Side-chain swaps in a nanobody against a rhodanese-like protein

The surface our nanobody covered was a largely helical patch on a rhodanese-like domain-containing protein from Dehalococcoidia, where exposed hydrophobic side chains lay beside acidic ones. All the structures and outcomes you will meet came from computation, with nothing measured at the bench.

Here is the target: MDNYDIPKITSKELKEALDAGKEFVIIDNRPPAQYREEHIPGAINIHLNTTGDPFERQLTFMSLPADKPVVVYCDCSDESGSLQMASEIRNYRYEIKDVSALILGISQWKGLGYPVAQSES

And here is the starting nanobody: QVQLVESGGGLVQAGGSLKVSCAASGRTDSNWAMAWFRQAPGKEREFVSGIRRSGRATYADSVKGRFTISRDNTKNTVSLQMDSLKPEDTAVYYCAAVFLLTNGKPRPENSAYWGQGTQVTVSS

Predicted complex (target, then binder):
Amino acid sequence: MDNYDIPKITSKELKEALDAGKEFVIIDNRPPAQYREEHIPGAINIHLNTTGDPFERQLTFMSLPADKPVVVYCDCSDESGSLQMASEIRNYRYEIKDVSALILGISQWKGLGYPVAQSES
Amino acid sequence: QVQLVESGGGLVQAGGSLKVSCAASGRTDSNWAMAWFRQAPGKEREFVSGIRRSGRATYADSVKGRFTISRDNTKNTVSLQMDSLKPEDTAVYYCAAVFLLTNGKPRPENSAYWGQGTQVTVSS
């Protein structure tokens, strides 16, 4: 874990905020194939490739808007991957103050019956 | 400070090829990486490819095997060769420069420098 405590939020909290019109950068850190098959509506994919060079995601973090809260999710049972990426974003883009991890990732989102999207091809 | 100017965009038929280039000017003697991003109408900007000063490259999965990034450190240019183009590749392509510390960490006043973009349109 890094130097920061990264807050966690629930799928219910995220869904309620989205329904109220709040805008987020929602980041799906799973492999692209899983993202294309299903993801939280509006999410973008930034793959956490723990066995590869972090260069790609580091460059992609530089393109994130500075004025929206960020939520990272995975499909992991303990948020470890989403906490790692949220931590990286705080280190690379320290002006983005609201960065959080989604508790139980897309599994809880789906388990609550919330809608998912898919990408063609 | 660095200025980036993209060139080489245009209209091409699906299955065709196109090369876009980015020229960097200004103070470019630091250890820095170059990257291409693209943004299609109604979509978020997405990473396409990046290349370190050493020449080590990486690619988004959607373009692997079709796109090739290269750089010429003597001219401070980076190019993206795009083969087997698809209508889904239609976007404005942006060049970016990122200055990294020797250990790869961002500098404290970190920001990416961005070009104004070049349009690539792939017709079916």

Numbering runs straight along each chain, following no antibody scheme. Each variant was compared with the best design up to that point, the parent sequence.

We began with A35V, at a CDR1 alanine that grazed the target's Leu59. This variant's predicted binding was weaker than the parent's. It gave no reliable binding pose, so crowding by the branched valine is only a guess.

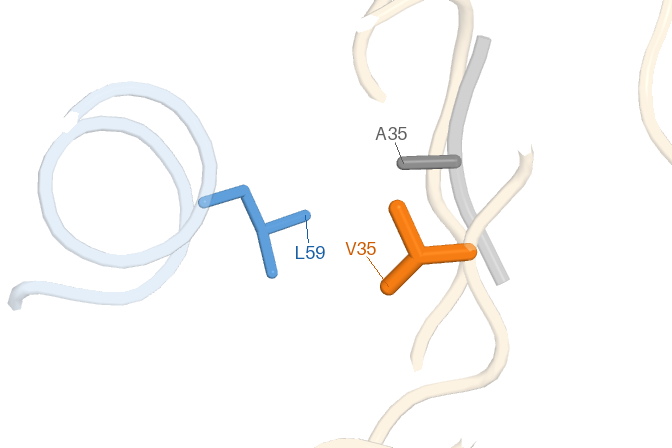
A35V beside target Leu59, with the old side chain in gray, the new one in orange and target residues in blue. In every panel, a dashed line is a polar contact in that particular model; the text goes by what most predictions agree on, which may be fewer bonds.

R52Y replaced a CDR2 arginine that formed a salt bridge with target Asp53 and lay against Phe55. The computed call was a loss. No trustworthy pose emerged, but a rigid, neutral ring may have suited this acidic edge poorly.

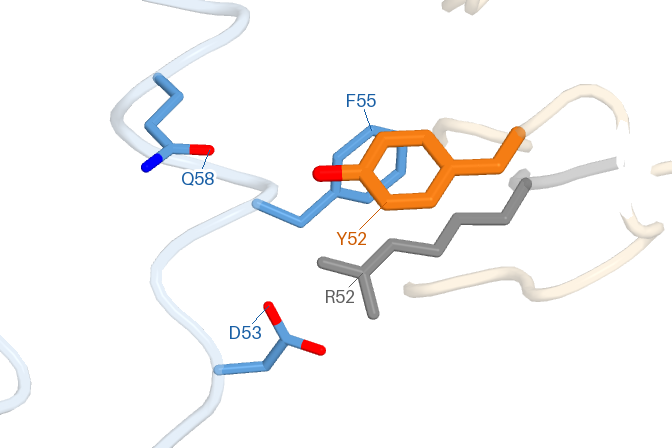
R52Y with target Asp53, Phe55 and Gln58.

In CDR3, P106Y changed a proline resting on target Tyr92. Modelled binding weakened greatly relative to the parent. The tyrosine's contacts were uncertain; perhaps the loop needed proline's constrained backbone, or lacked room for a large side chain.

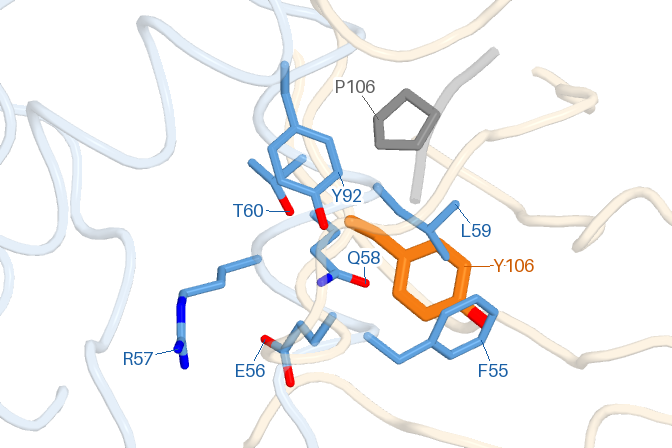
P106Y laid onto the parent's pose, with target Phe55 through Thr60 and Tyr92.

G50Y put a ring on a CDR2 glycine that just brushed target Phe55 and Leu59. This variant was predicted to bind less well than the parent, and it could not be placed with confidence.

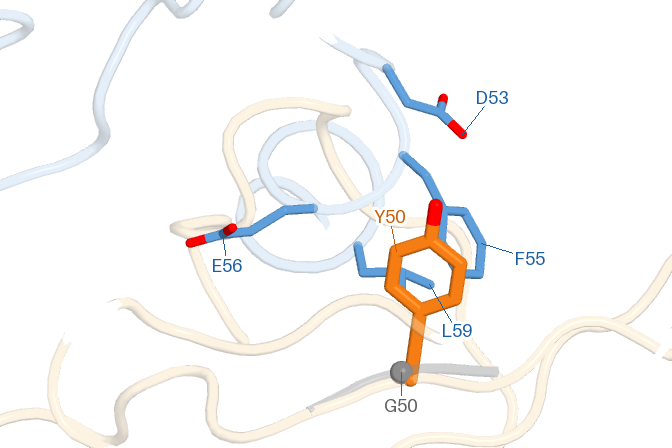
G50Y laid onto the parent's pose, with target Asp53, Phe55, Glu56 and Leu59.

G50D gave that same glycine a smaller, acidic side chain. The prediction was a loss, again without a dependable pose. Two such different replacements suggest that the site had little room, or relied on glycine's backbone freedom.

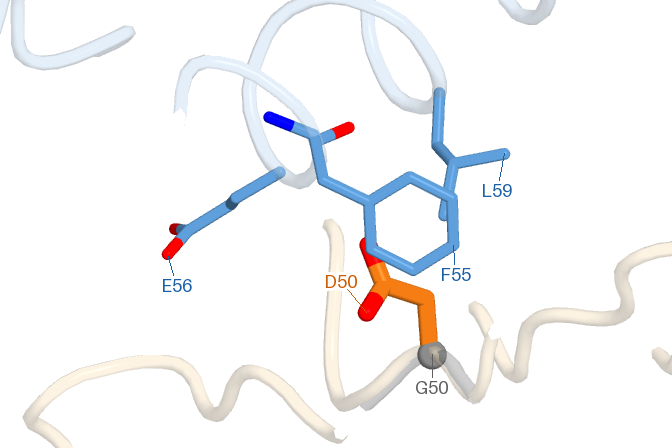
G50D laid onto the parent's pose, with target Phe55, Glu56 and Leu59.

Next door, I51F replaced a CDR2 isoleucine that scarcely reached target Phe55. Computed binding fell relative to the parent, and the pose was uncertain. This position usually faces a nanobody's core, so the ring may have disturbed the loop's support.

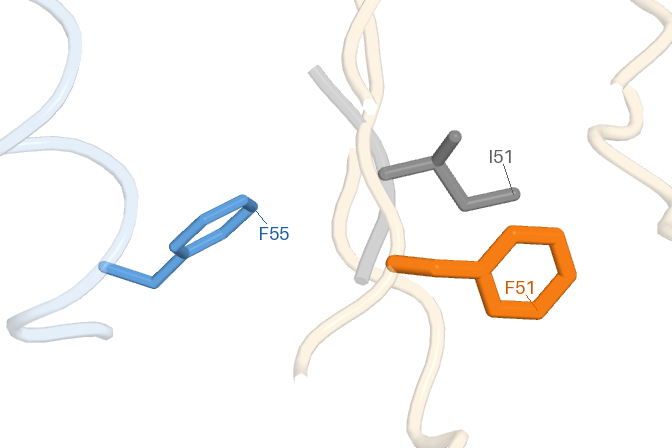
I51F with target Phe55.

V98Y changed a CDR3 valine nestled against target Leu59 and Met62. Here the expected binding was weaker than the parent's. With no convincing pose, I can only suggest that tyrosine was too long or too polar for that hydrophobic spot.

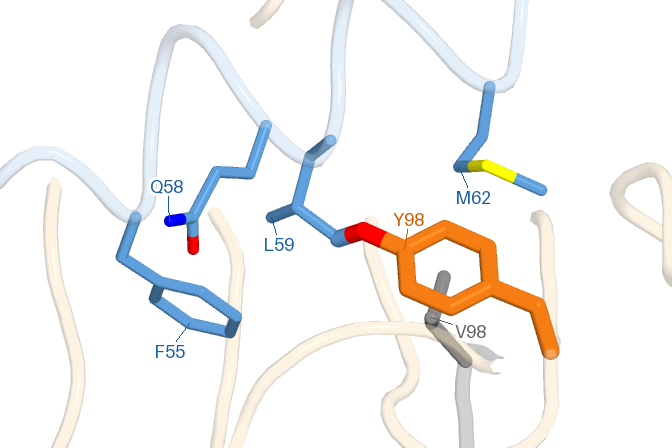
V98Y with target Phe55, Gln58, Leu59 and Met62.

P106W returned to the CDR3 proline on target Tyr92. The modelled result was a loss, and the new contacts were unresolved. Both aromatic swaps were consistent with a need for proline's compact shape.

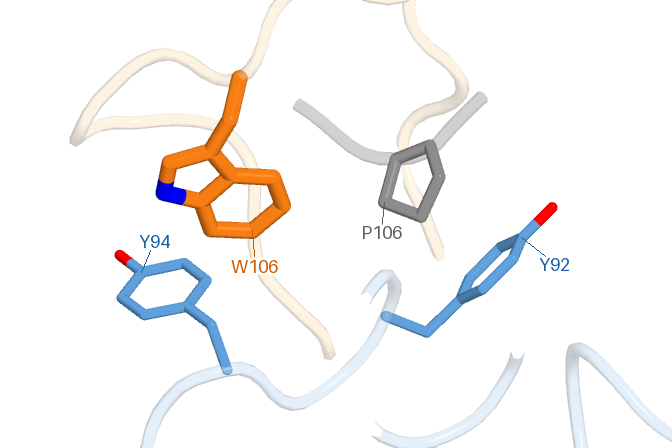
P106W laid onto the parent's pose, with target Tyr92 and Tyr94.

L100W enlarged a CDR3 leucine in glancing contact with target Phe55. Predicted binding weakened, leaving the starting nanobody as the parent sequence. There was no secure pose to explain why.

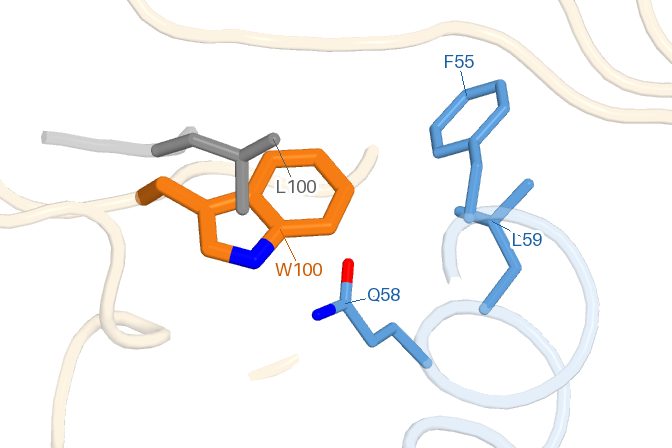
L100W with target Phe55, Gln58 and Leu59.

R52K revisited the CDR2 arginine that paired with target Asp53 and leaned on Phe55. This variant's predicted binding was far stronger, and it became the parent sequence. Lysine kept the Phe55 contact, though this model showed no salt bridge from it. Elsewhere, binder Ala35 settled against target Leu59, binder Phe37 reached target Met62, and binder Arg107 hydrogen-bonded to the backbone of target Asn91. Binder Asp61 and Trp114 let go of target Pro32 and Ser63, respectively. Lysine, slimmer at its tip than arginine or tyrosine, may have allowed the whole interface to reseat.

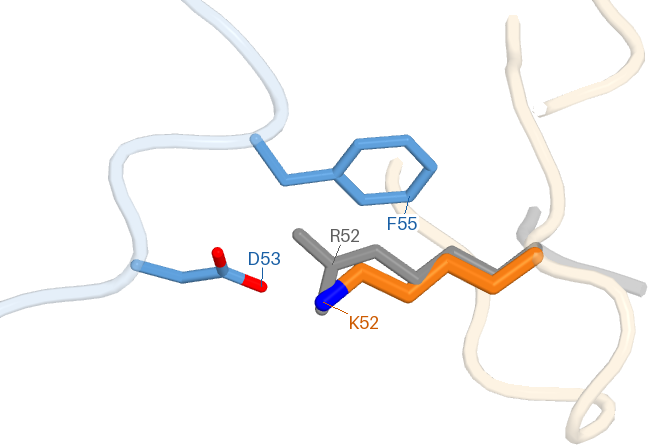
R52K with target Asp53 and Phe55.

A33M lengthened a CDR1 alanine that sat against target Phe55. The computed call was a large loss. No reliable pose remained; plausibly, a methyl group already filled the space beside that ring.

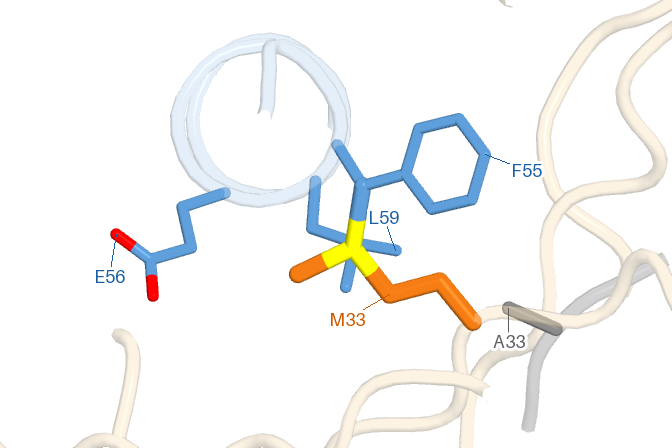
A33M with target Phe55, Glu56 and Leu59.

T58V changed a CDR2 threonine that contacted target Phe55 and Glu56 and hydrogen-bonded to the latter. Modelled binding improved, and the swap was carried forward. Valine kept both packing contacts without the hydrogen bond. It has nearly threonine's shape, with a methyl in place of the hydroxyl, which probably made it a better neighbour for the phenyl ring.

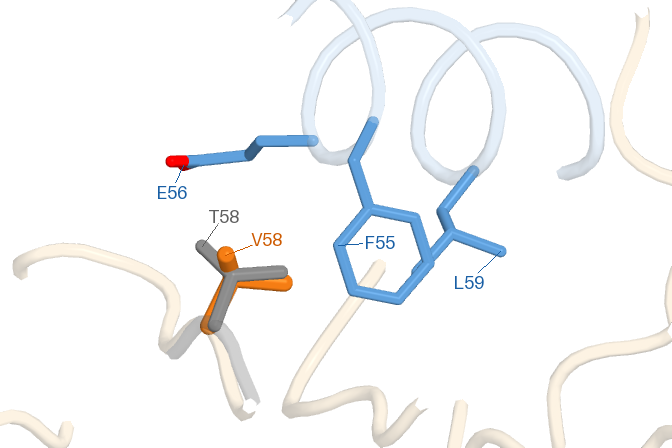
T58V with target Phe55, Glu56 and Leu59.

I51Y went back to the CDR2 isoleucine at the fringe of target Phe55. This variant's expected binding was far weaker than the parent's. Its pose was uncertain, but as with phenylalanine, an aromatic ring may have distorted the base of the loop.

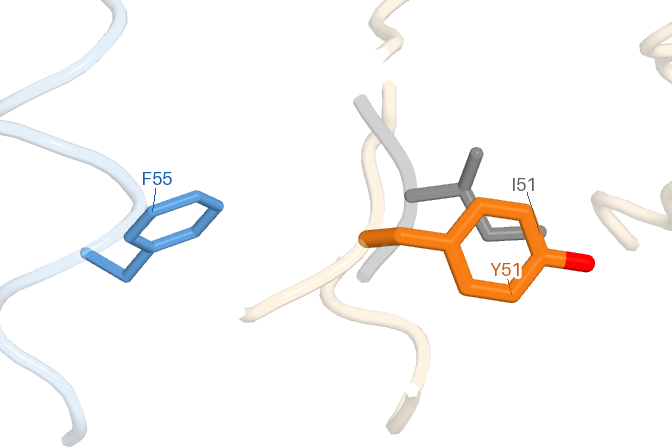
I51Y with target Phe55.

S111L replaced a CDR3 serine that only skimmed target Met62 and Tyr92. The prediction was a gain, and the swap joined the parent sequence. Leucine lay against target Tyr92, while binder Leu101 gained a contact with target Asn91 and a hydrogen bond from its own backbone to Tyr92. The added hydrophobic surface likely helped CDR3 settle around that tyrosine.

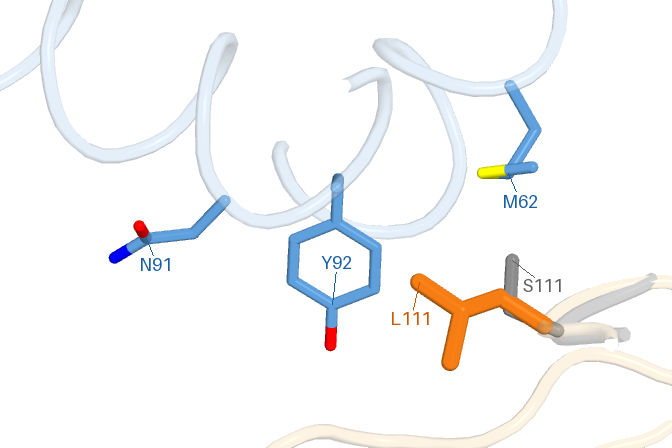
S111L with target Met62, Asn91 and Tyr92.

R56P replaced a CDR2 arginine that formed a salt bridge with target Asp53. Computed binding was about unchanged, and the parent was retained. Proline lost the bridge and made only faint contact with target Phe55. Perhaps that charge pair contributed little, or a stiffer loop offset its loss.

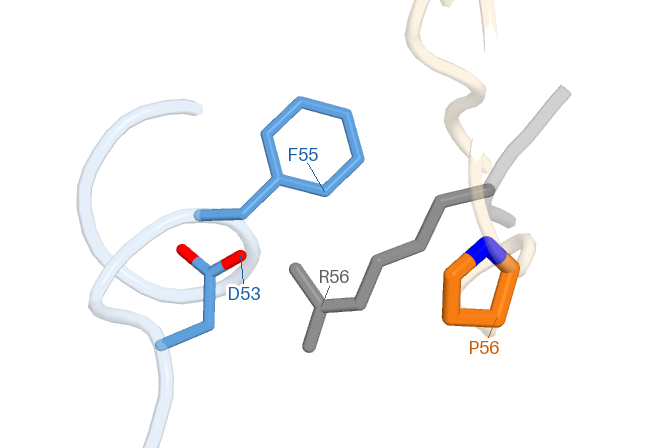
R56P with target Asp53 and Phe55.

The best design overall therefore carried R52K, T58V and S111L. Its predicted binding was far better than the starting nanobody's, although confidence in the modelled interface was only moderate.

Here is its sequence: QVQLVESGGGLVQAGGSLKVSCAASGRTDSNWAMAWFRQAPGKEREFVSGIKRSGRAVYADSVKGRFTISRDNTKNTVSLQMDSLKPEDTAVYYCAAVFLLTNGKPRPENLAYWGQGTQVTVSS

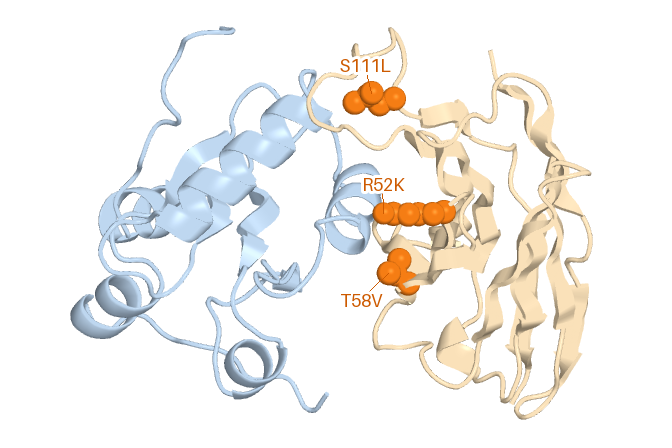
The final complex, with the target in pale blue, the binder in pale orange and the R52K, T58V and S111L side chains as orange spheres.

So what did this target want from a binder? The predictions favored close hydrophobic cover of its Phe55, Leu59 and Met62. Binder Ala33, Lys52, Val58 and Leu100 surrounded the phenylalanine, while binder Ala35, Val98 and the framework aromatics Phe37, Phe47 and Trp114 covered the other two. At a second patch around target Asn91 and Tyr92, binder Leu101 and Leu111 supplied packing, and binder Phe99, Leu101 and Arg107 supplied hydrogen bonds.

On the binder, the models preferred very small residues at 33, 35 and 50, and aliphatic ones at 58, 98, 100 and 111. At 52 they preferred lysine, which did pair with target Asp53 in the final complex, whereas the salt bridge from binder Arg56 appeared dispensable. They argued against added bulk at 33 or 35, aspartate at 50, and every aromatic swap tried, at 50, 51, 52, 98, 100 and 106. For this surface, the predictions favored modest adjustments of shape and polarity over large new rings.